# Substitutions in an antibody Fv against a Rieske domain

The binder covered a mostly loop-built surface of a Rieske domain-containing protein from Alicyclobacillaceae, where charged side chains lay among histidines, prolines and aromatic rings. All structures and changes in binding were predicted computationally, and none was confirmed by measurement.

Target: MSLVKVASLPALQEQSMQRVRVNDTDVLLLWVNGTVYAVSDTCTHARVSLADGWLEGDILCCPRHGGKFDLKTGKAVAFPAIRSLPKYLVHVDGEDVYVDVE

Starting Fv: VH: QVHLVQSGSELKKPGASVKVSCKASGYSFTDNEVKWVRQAPGQGLEWMGWIDTVESVPAYAQGFTGRFVFSLDTSVDTAFLEISSLKTEDTGIYYCATDIDIDGDDGDGSGEEREVWGRGTLVTVSS VL: QSVLTQPPSASGTPGQSVNISCSGSSSNIKKYLVYWYQQLPGTAPKLLIYRHNRRPSGVPDRFSGSKSDTSASLAISGLRSEDEADYYCATWDKKEFSDLFGGGTKLTVL

Backbone model:
């Protein structure tokens, strides 16, 4: 387990989404309904950044081809997305957000 | 280097079939979709659809859901477009293309997009 | 039926600037990434701009892209004779469930 501090919780709460790089992994942090999610920033269909996308509740929408992912499970929920979006472990300590991408 | 090498020109009669190949090299074929684009003589570009190379799941644009079939042979890193029951209006140049992610030095760390296009395959359908 | 509308032609003289517009809708340009392609006569299309305003390596910085609401624009400054080509915008359309290309703009450099 290799937790890395990646963000300020207050800043994430204001922006809703924040792209961060952890080693060689691009991670998208999201604040949704009181929960911090960490997922791969790369759409599993189109290989574009999901940081340019949008949220529909707990659903993350890809800006390239309209693929959608359920943040609670990581599962693709709208074609053309088929493969699950990798999720990462999140730990919040005070105002600090930590992620483990291993 | 990344290349998409397409099969050569085809001259066909109406009612025949054609199979265009698109062989990939220089990248991981199964990490990327293959897109197909048509261009009729003197006309603009027309998106036909794509095929996902991991699950081999095709998606076709409206107007291409009948006589057009996308397929793969991952053992030789090749995508195919098959057109059956050819019509004269199928005459045109058929391109394959793929998106690849090369590096992350475009200034914001999000990675650079590259598109690689085949040179096109001319299909002529004539009585 | 969704359409990306471009002017069918544009022109300028060497050294001038030109803008090529691409008008779409809330089902396409408003939400989805915009791409621009250059097609020189007799060649395959070449990616010129990705994600609205980014250039692949090897594309001169006199090419720039922008997007506002349901429209996108390609700007070419310092026109050169080798810029004479067809230019296409492209984006995803959620209603057609398809990528769309604009109709193309033939740029003439006089």
């Amino acid at each position: 387990m290799s937790l890395v501090k990646v963000a300020s919780l207050p800043a994430l709460q204001e922006q809703s989404m924040q792209r961060v790089r952890v080693n060689d992994t691009d991670v998208l942090l999201l604040w949704v309904n009181g929960t911090v999610y960490a997922v791969s920033d790369t759409c599993t269909h189109a290989r574009v950044s999901l940081a340019d996308g949008w949220l529909e509740g707990d659903i993350l929408c890809c800006p390239r081809h309209g693929g959608k992912f359920d943040l609670k499970t990581g599962k693709a929920v709208a074609f053309p997305a088929i493969r699950s979006l990798p999720k990462y472990l999140v730990h919040v300590d005070g105002e600090d957000v930590y992620v483990d991408v291993e | 280097q990344v290349h998409l090498v397409q099969s050569g020109s085809e001259l066909k009669k109406p009612g025949a079939s054609v199979k265009v190949s698109c062989k990939a090299s220089g990248y991981s074929f199964t990490d990327n979709e293959v897109k197909w684009v048509r261009q009729a003589p003197g006309q603009g570009l027309e998106w036909m659809g794509w095929i996902d190379t991991v699950e081999s799941v095709p998606a076709y644009a409206q107007g291409f859901t009948g006589r057009f079939v996308f397929s793969l042979d991952t053992s030789v890193d090749t995508a195919f477009l098959e057109i059956s029951s050819l019509k004269t209006e199928d005459t045109g140049i058929y391109y394959c293309a793929t998106d690849i992610d090369i590096d992350g030095d475009d200034g914001d760390g999000s990675g650079e997009e590259r598109e690689v296009w085949g040179r096109g395959t001319l299909v002529t359908v004539s009585s | 039926q969704s359409v990306l509308t471009q002017p069918p032609s544009a022109s300028g003289t060497p050294g001038q600037s030109v803008n090529i517009s691409c008008s779409g809708s809330s089902s396409n340009i408003k939400k989805y990434l915009v791409y621009w392609y250059q097609q020189l006569p007799g060649t395959a299309p070449k990616l010129l701009i990705y994600r609205h305003n980014r250039r692949p390596s090897g594309v001169p910085d006199r090419f720039s892209g922008s997007k506002s609401d349901t429209s996108a624009s390609l700007a070419i400054s310092g026109l050169r004779s080798e810029d004479e080509a067809d230019y296409y915008c492209a984006t995803w359309d959620k209603k057609e469930f398809s990528d769309l290309f604009g109709g193309g703009t033939k740029l003439t450099v006089l």

Heavy- and light-chain residues carry the prefixes H: and L:, and target residues carry none, so H45 is a target histidine. Numbering runs sequentially along each chain. Each mutant was built on and compared with the reference, the best design up to that point.

## L:D99→Q

In CDR-L3, L:D99 formed a salt bridge with R64 and a hydrogen bond to H65. The predicted outcome of glutamine was a less stable complex. It only grazed H65, and although H:D99 and H:E113 paired with R64 instead, removing a negative charge beside that arginine probably carried a cost.

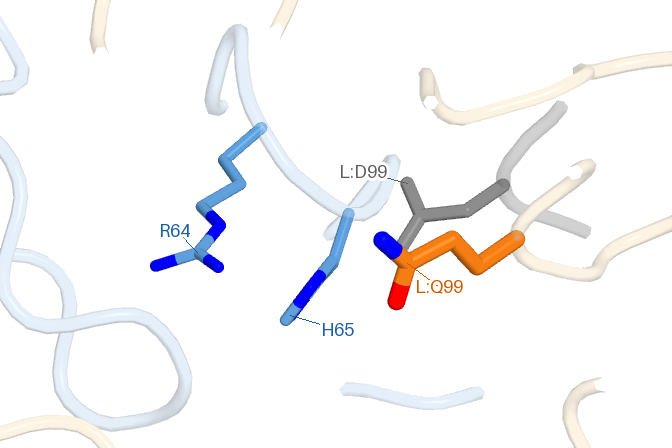
L:D99→Q beside R64 and H65, with the old side chain gray, the new one orange and target residues blue. These views use one predicted model apiece and draw its polar contacts as dashes; only those that persist from model to model count as bonds in the text.

## H:V54→I and H:D108→M

H:V54 in CDR-H2 rested against R83, and H:D108 in CDR-H3 brushed R19. Together, the substitutions seemed inconsequential for predicted binding. Isoleucine kept the R83 contact, while methionine hydrogen-bonded to R19 through its backbone, which requires no particular side chain.

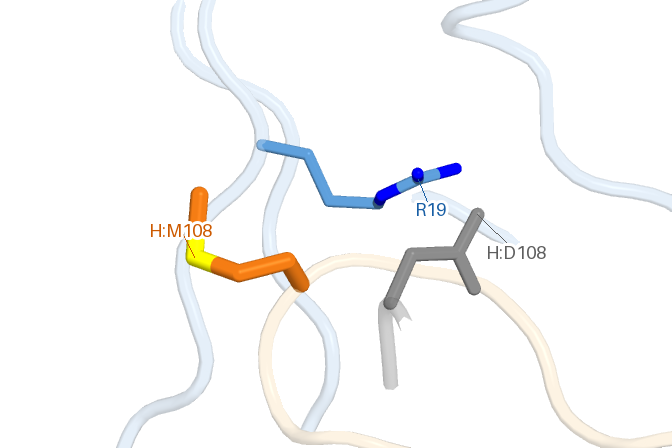
H:D108→M near R19, with the old binder laid onto the new pose.

## H:E55→D

H:E55 in CDR-H2 made only glancing contact with I82 and R83. Incorporating aspartate was predicted to reduce affinity sharply. The mutant could not be placed on the target with confidence, and the old residue's faint contacts did not explain so large an effect.

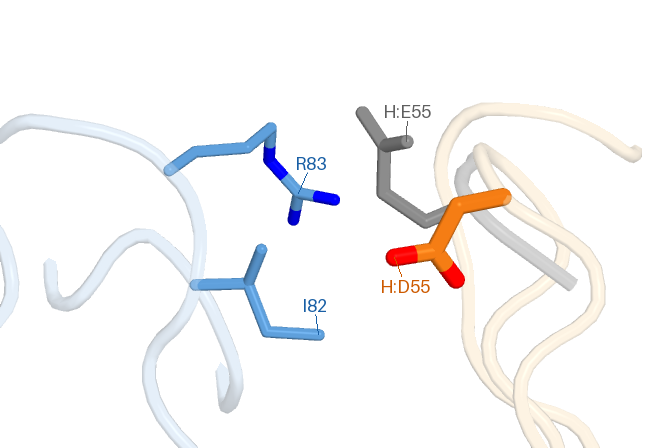
H:E55→D near I82 and R83, with the mutant laid onto the earlier design's pose.

## H:D101→E and L:Y32→F

H:D101 in CDR-H3 skimmed R47, while L:Y32 in CDR-L1 lay against W54, P63 and G66. The pair was expected to leave binding about as it was. Both new residues kept the same neighbors, suggesting that the ring at L:32 could do its work without a hydroxyl.

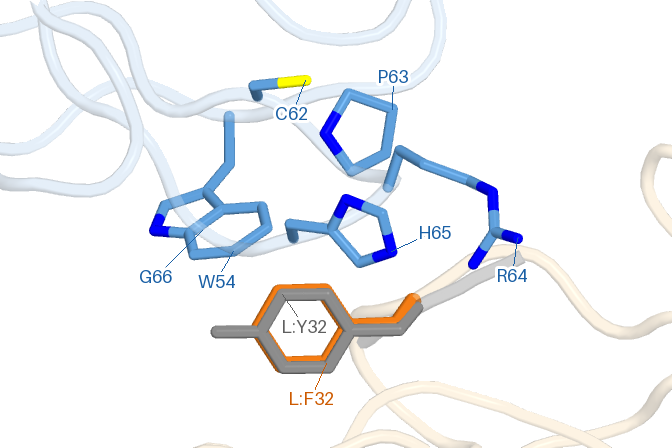
L:Y32→F beside W54, C62, P63, R64, H65 and G66.

## H:E33→Y and L:D99→E

H:E33 in CDR-H1 hydrogen-bonded to H45, and L:D99 engaged R64 and H65. The computed verdict on this pair was a probable improvement, and the mutant became the reference.

Tyrosine nestled against H45, A46 and H65, while glutamate kept the R64 salt bridge but lost the H65 bond. H:W50 also reached H65, and H:D99 and H:E115 paired with R64. Aromatic cover for the histidines and acids around the arginine plausibly helped, but neither substitution was tested alone.

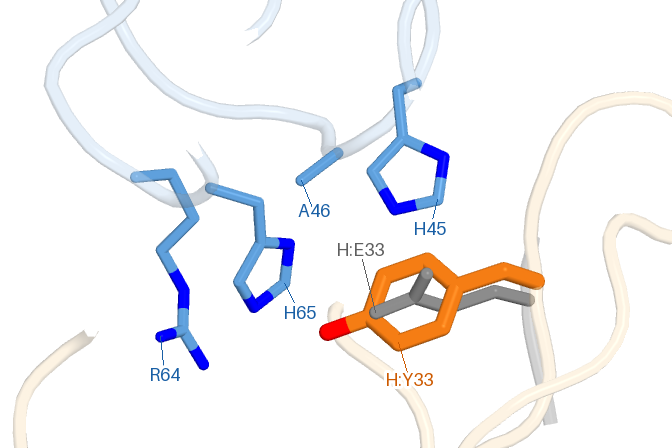
H:E33→Y beside H45, A46, R64 and H65.

## H:D101→E

H:D101 still had only a marginal contact with R47. Lengthening it to glutamate stabilized the modelled complex, and this substitution was carried forward.

The longer side chain hydrogen-bonded to T42, which may have outweighed its proximity to the like-charged D26 and the loss of the L:E99 salt bridge. That bond had been absent when the same substitution accompanied L:Y32→F, so its value apparently depended on context.

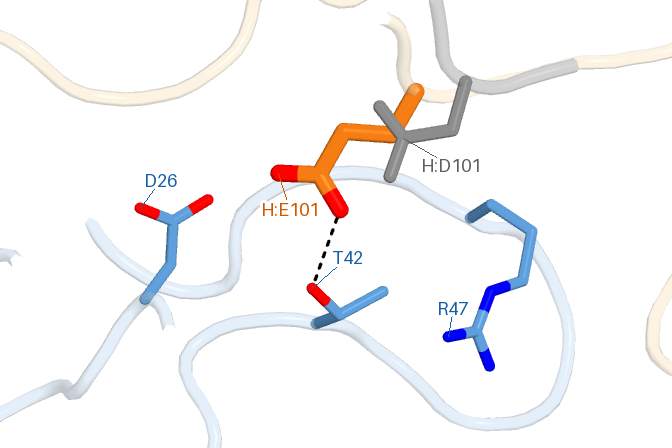
H:D101→E with D26, T42 and R47.

## L:L33→Y and L:F97→L

L:L33 in CDR-L1 contacted D52, P63 and R64, with a backbone-to-backbone hydrogen bond to P63. L:F97 in CDR-L3 leaned on F79. In the prediction, this pair seemed strongly unfavorable to binding and was not kept.

Tyrosine retained those contacts, reached V48, and hydrogen-bonded to D52 and the S49 backbone. However, leucine had no lasting hold on the target, and the salt bridge from L:R51 to D52 disappeared. Either the lost aromatic contact or crowding near D52 could have been responsible.

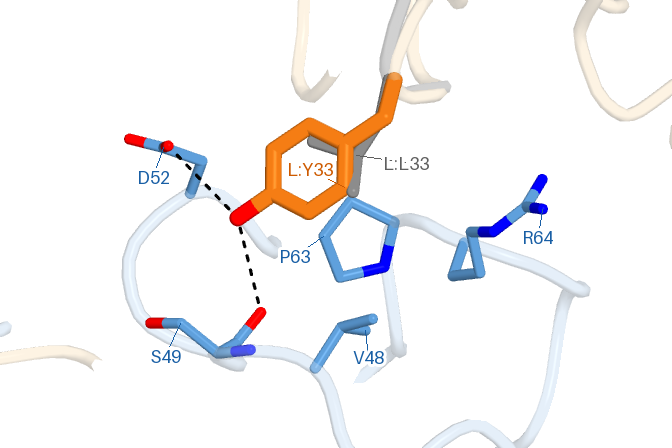
L:L33→Y among V48, S49, D52, P63 and R64.

## H:V54→I

H:V54 sat against R83 in this reference too. Incorporating isoleucine alone was predicted to reduce affinity. It still touched R83, and the L:E99 salt bridge returned, so the contacts did not account for the loss. Taken with the earlier neutral pairing, the result gave no support to extra bulk here.

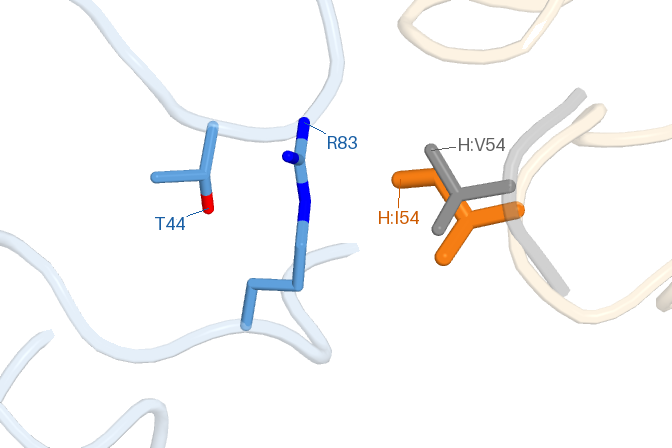
H:V54→I near T44 and R83.

## H:K35→W and H:E101→D

H:K35 in CDR-H1 lay near the like-charged R64, and H:E101 bonded to T42 close to D26. These substitutions were expected to weaken binding. Tryptophan removed the apparent repulsion but found no steady partner, while aspartate left T42 for R47. Reversing the earlier gain at H:101 probably contributed, leaving the tryptophan's share unknown.

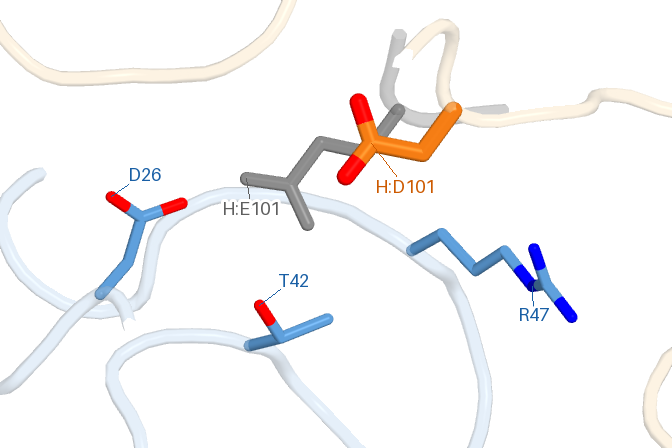
H:E101→D with D26, T42 and R47.

## L:Y32→W

L:Y32 lay against W54 and P63. For tryptophan, the computed result was a probable impairment, and a large one.

The bigger ring additionally touched R64, H65 and G66, but L:L33 lost D52, H:D99 lost V48, and H:D108 lost its salt bridge to R19. A site that accommodated tyrosine or phenylalanine may have accepted tryptophan only by shifting the surrounding interface.

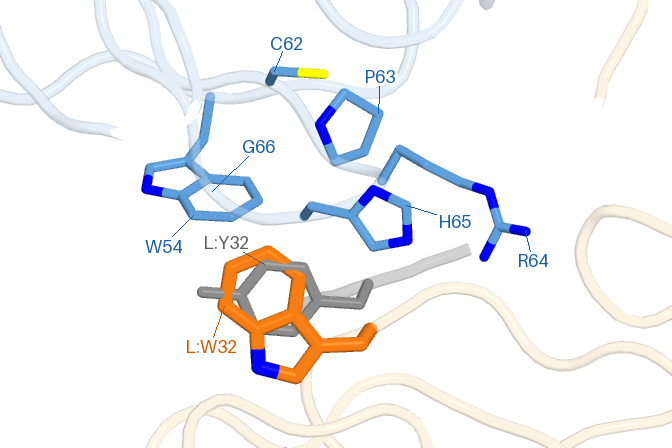
L:Y32→W beside W54, C62, P63, R64, H65 and G66.

## H:D31→E and H:E101→S

H:D31 in CDR-H1 lightly touched T44, R47 and R83, while H:E101 held T42 near D26. The pair left the modelled complex about as stable as before, and the reference stood.

The new glutamate remained peripheral, and serine merely brushed R47. Serine gave up both the T42 bond and the repulsion from D26, which may have cancelled out, although compensation from H:E31 could not be excluded.

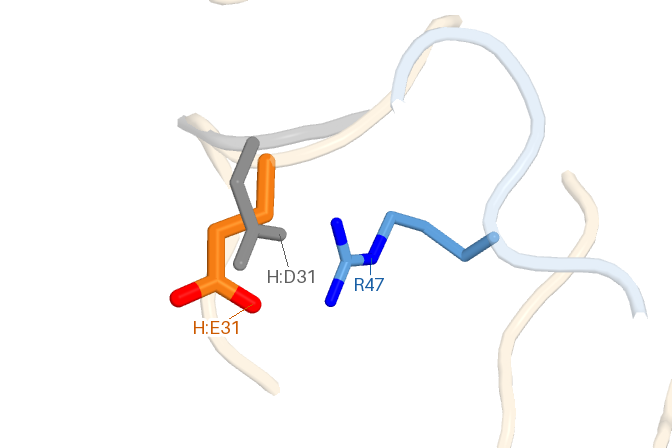
H:D31→E near R47.

## H:S110→H and L:Y32→F

H:S110 in CDR-H3 hovered at the edge of R19, R21 and D26, and L:Y32 contacted W54 and P63. The combination seemed favorable to predicted binding and became the reference.

Histidine settled against R19, V20, R21 and D26, hydrogen-bonding to D26, as did the backbone of neighboring H:G111. Phenylalanine covered W54, P63 and G66. A polar ring suits such a mixed-charge strand surface, making histidine a plausible contributor, but neither substitution was isolated.

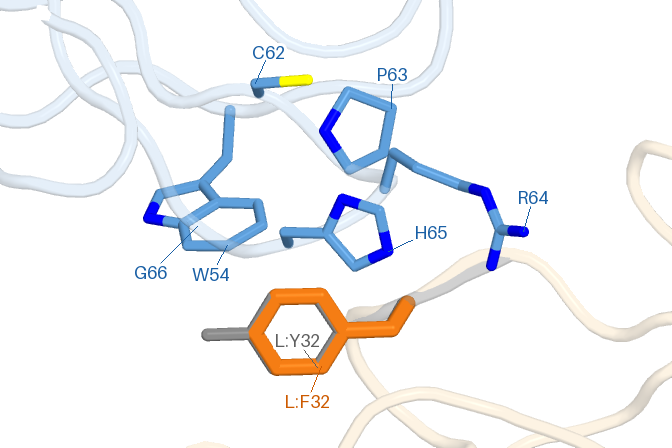
L:Y32→F with W54, C62, P63, R64, H65 and G66.

## H:N32→Y and H:E55→D

H:N32 in CDR-H1 grazed H45, R47 and R83, and H:E55 now rested on I82. Incorporating both substitutions was predicted to lower affinity. Tyrosine met R47, but aspartate scarcely reached I82, H:V57 lost F79, and H:D99 lost V48. The shorter acid was a reasonable suspect given its earlier result, though tyrosine may also have cost something.

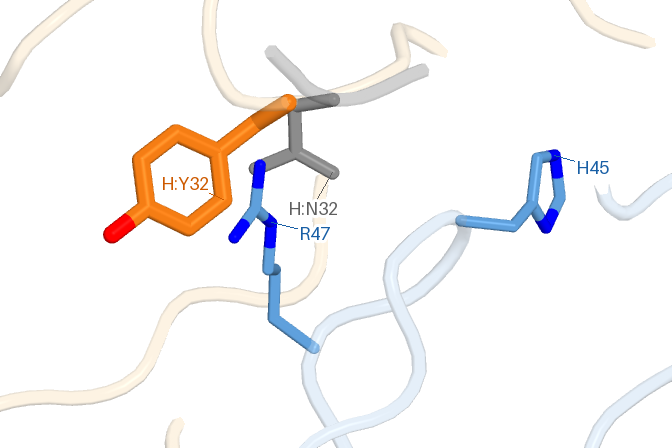
H:N32→Y near H45 and R47.

## H:D105→R and H:G111→E

In CDR-H3, H:D105 had no consistent target partner, while H:G111 bonded to D26 through its backbone. The pair was expected to weaken binding.

Arginine formed a salt bridge with D26 but approached the positive R19 and R21. Glutamate replaced the backbone bond with a negative charge near D26, and H:E101 lost T42. Repulsion and rearrangement of the loop probably outweighed the new bridge.

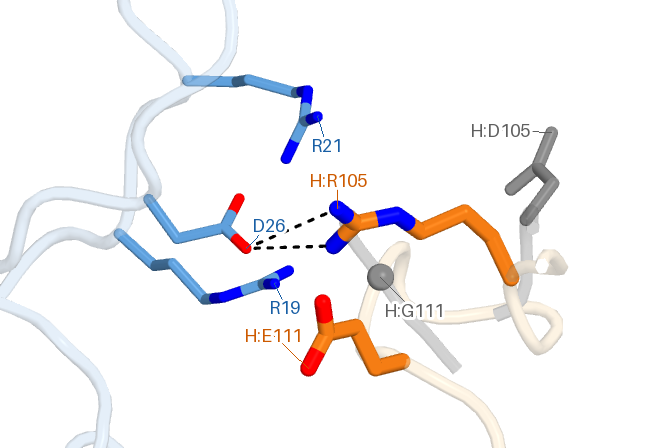
H:G111→E and H:D105→R with R19, R21 and D26.

## H:N32→Y and H:D105→R

H:N32 again lay at the fringe of H45, R47 and R83, and H:D105 had no stable contact. The computed verdict was a probable impairment.

Tyrosine touched R47, and arginine again bridged to D26 beside R19 and R21. As in the other arginine mutant, H:D99 lost A46 and V48 and H:E101 lost T42. This repetition suggested that arginine disturbed CDR-H3, without clearing tyrosine of a role.

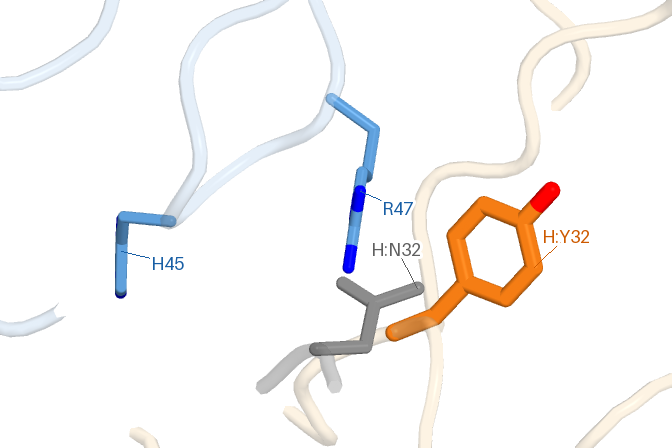
H:N32→Y beside H45 and R47.

## The resulting design and the target's preferences

The best design carried H:E33→Y, H:D101→E, H:S110→H, L:Y32→F and L:D99→E. It had a confidently modelled interface and was predicted to bind far better than the starting Fv.

Final Fv: VH: QVHLVQSGSELKKPGASVKVSCKASGYSFTDNYVKWVRQAPGQGLEWMGWIDTVESVPAYAQGFTGRFVFSLDTSVDTAFLEISSLKTEDTGIYYCATDIEIDGDDGDGHGEEREVWGRGTLVTVSS VL: QSVLTQPPSASGTPGQSVNISCSGSSSNIKKFLVYWYQQLPGTAPKLLIYRHNRRPSGVPDRFSGSKSDTSASLAISGLRSEDEADYYCATWDKKEFSELFGGGTKLTVL

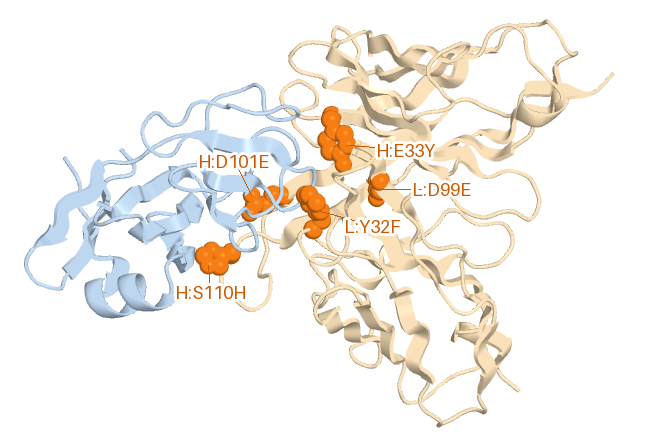
The whole final complex, with the target pale blue, the binder pale orange and side chains that differ from the start as orange spheres.

The predictions favored aromatic cover over H45 and H65, supplied by H:Y33, H:W50 and L:W92, and acids around R64 at L:99, H:99 and H:115. The patch formed by W54 and P63 suited phenylalanine or tyrosine at L:32, alongside leucine at L:33, while L:F97 covered F79 and P80. On the flanks, the favored design placed histidine at H:110 against R19, V20, R21 and D26, and glutamate at H:101 within reach of T42, though serine was tolerated there in one pairing.

The predictions argued against neutralizing L:99, shortening H:E55, enlarging H:V54 or placing tryptophan at L:32. Less directly, because they appeared only in pairs, they discouraged arginine at H:105, glutamate at H:111, tyrosine at H:32 or L:33, tryptophan at H:35 and leucine at L:97. Added contacts were generally a poor bargain when they displaced those their neighbors already made.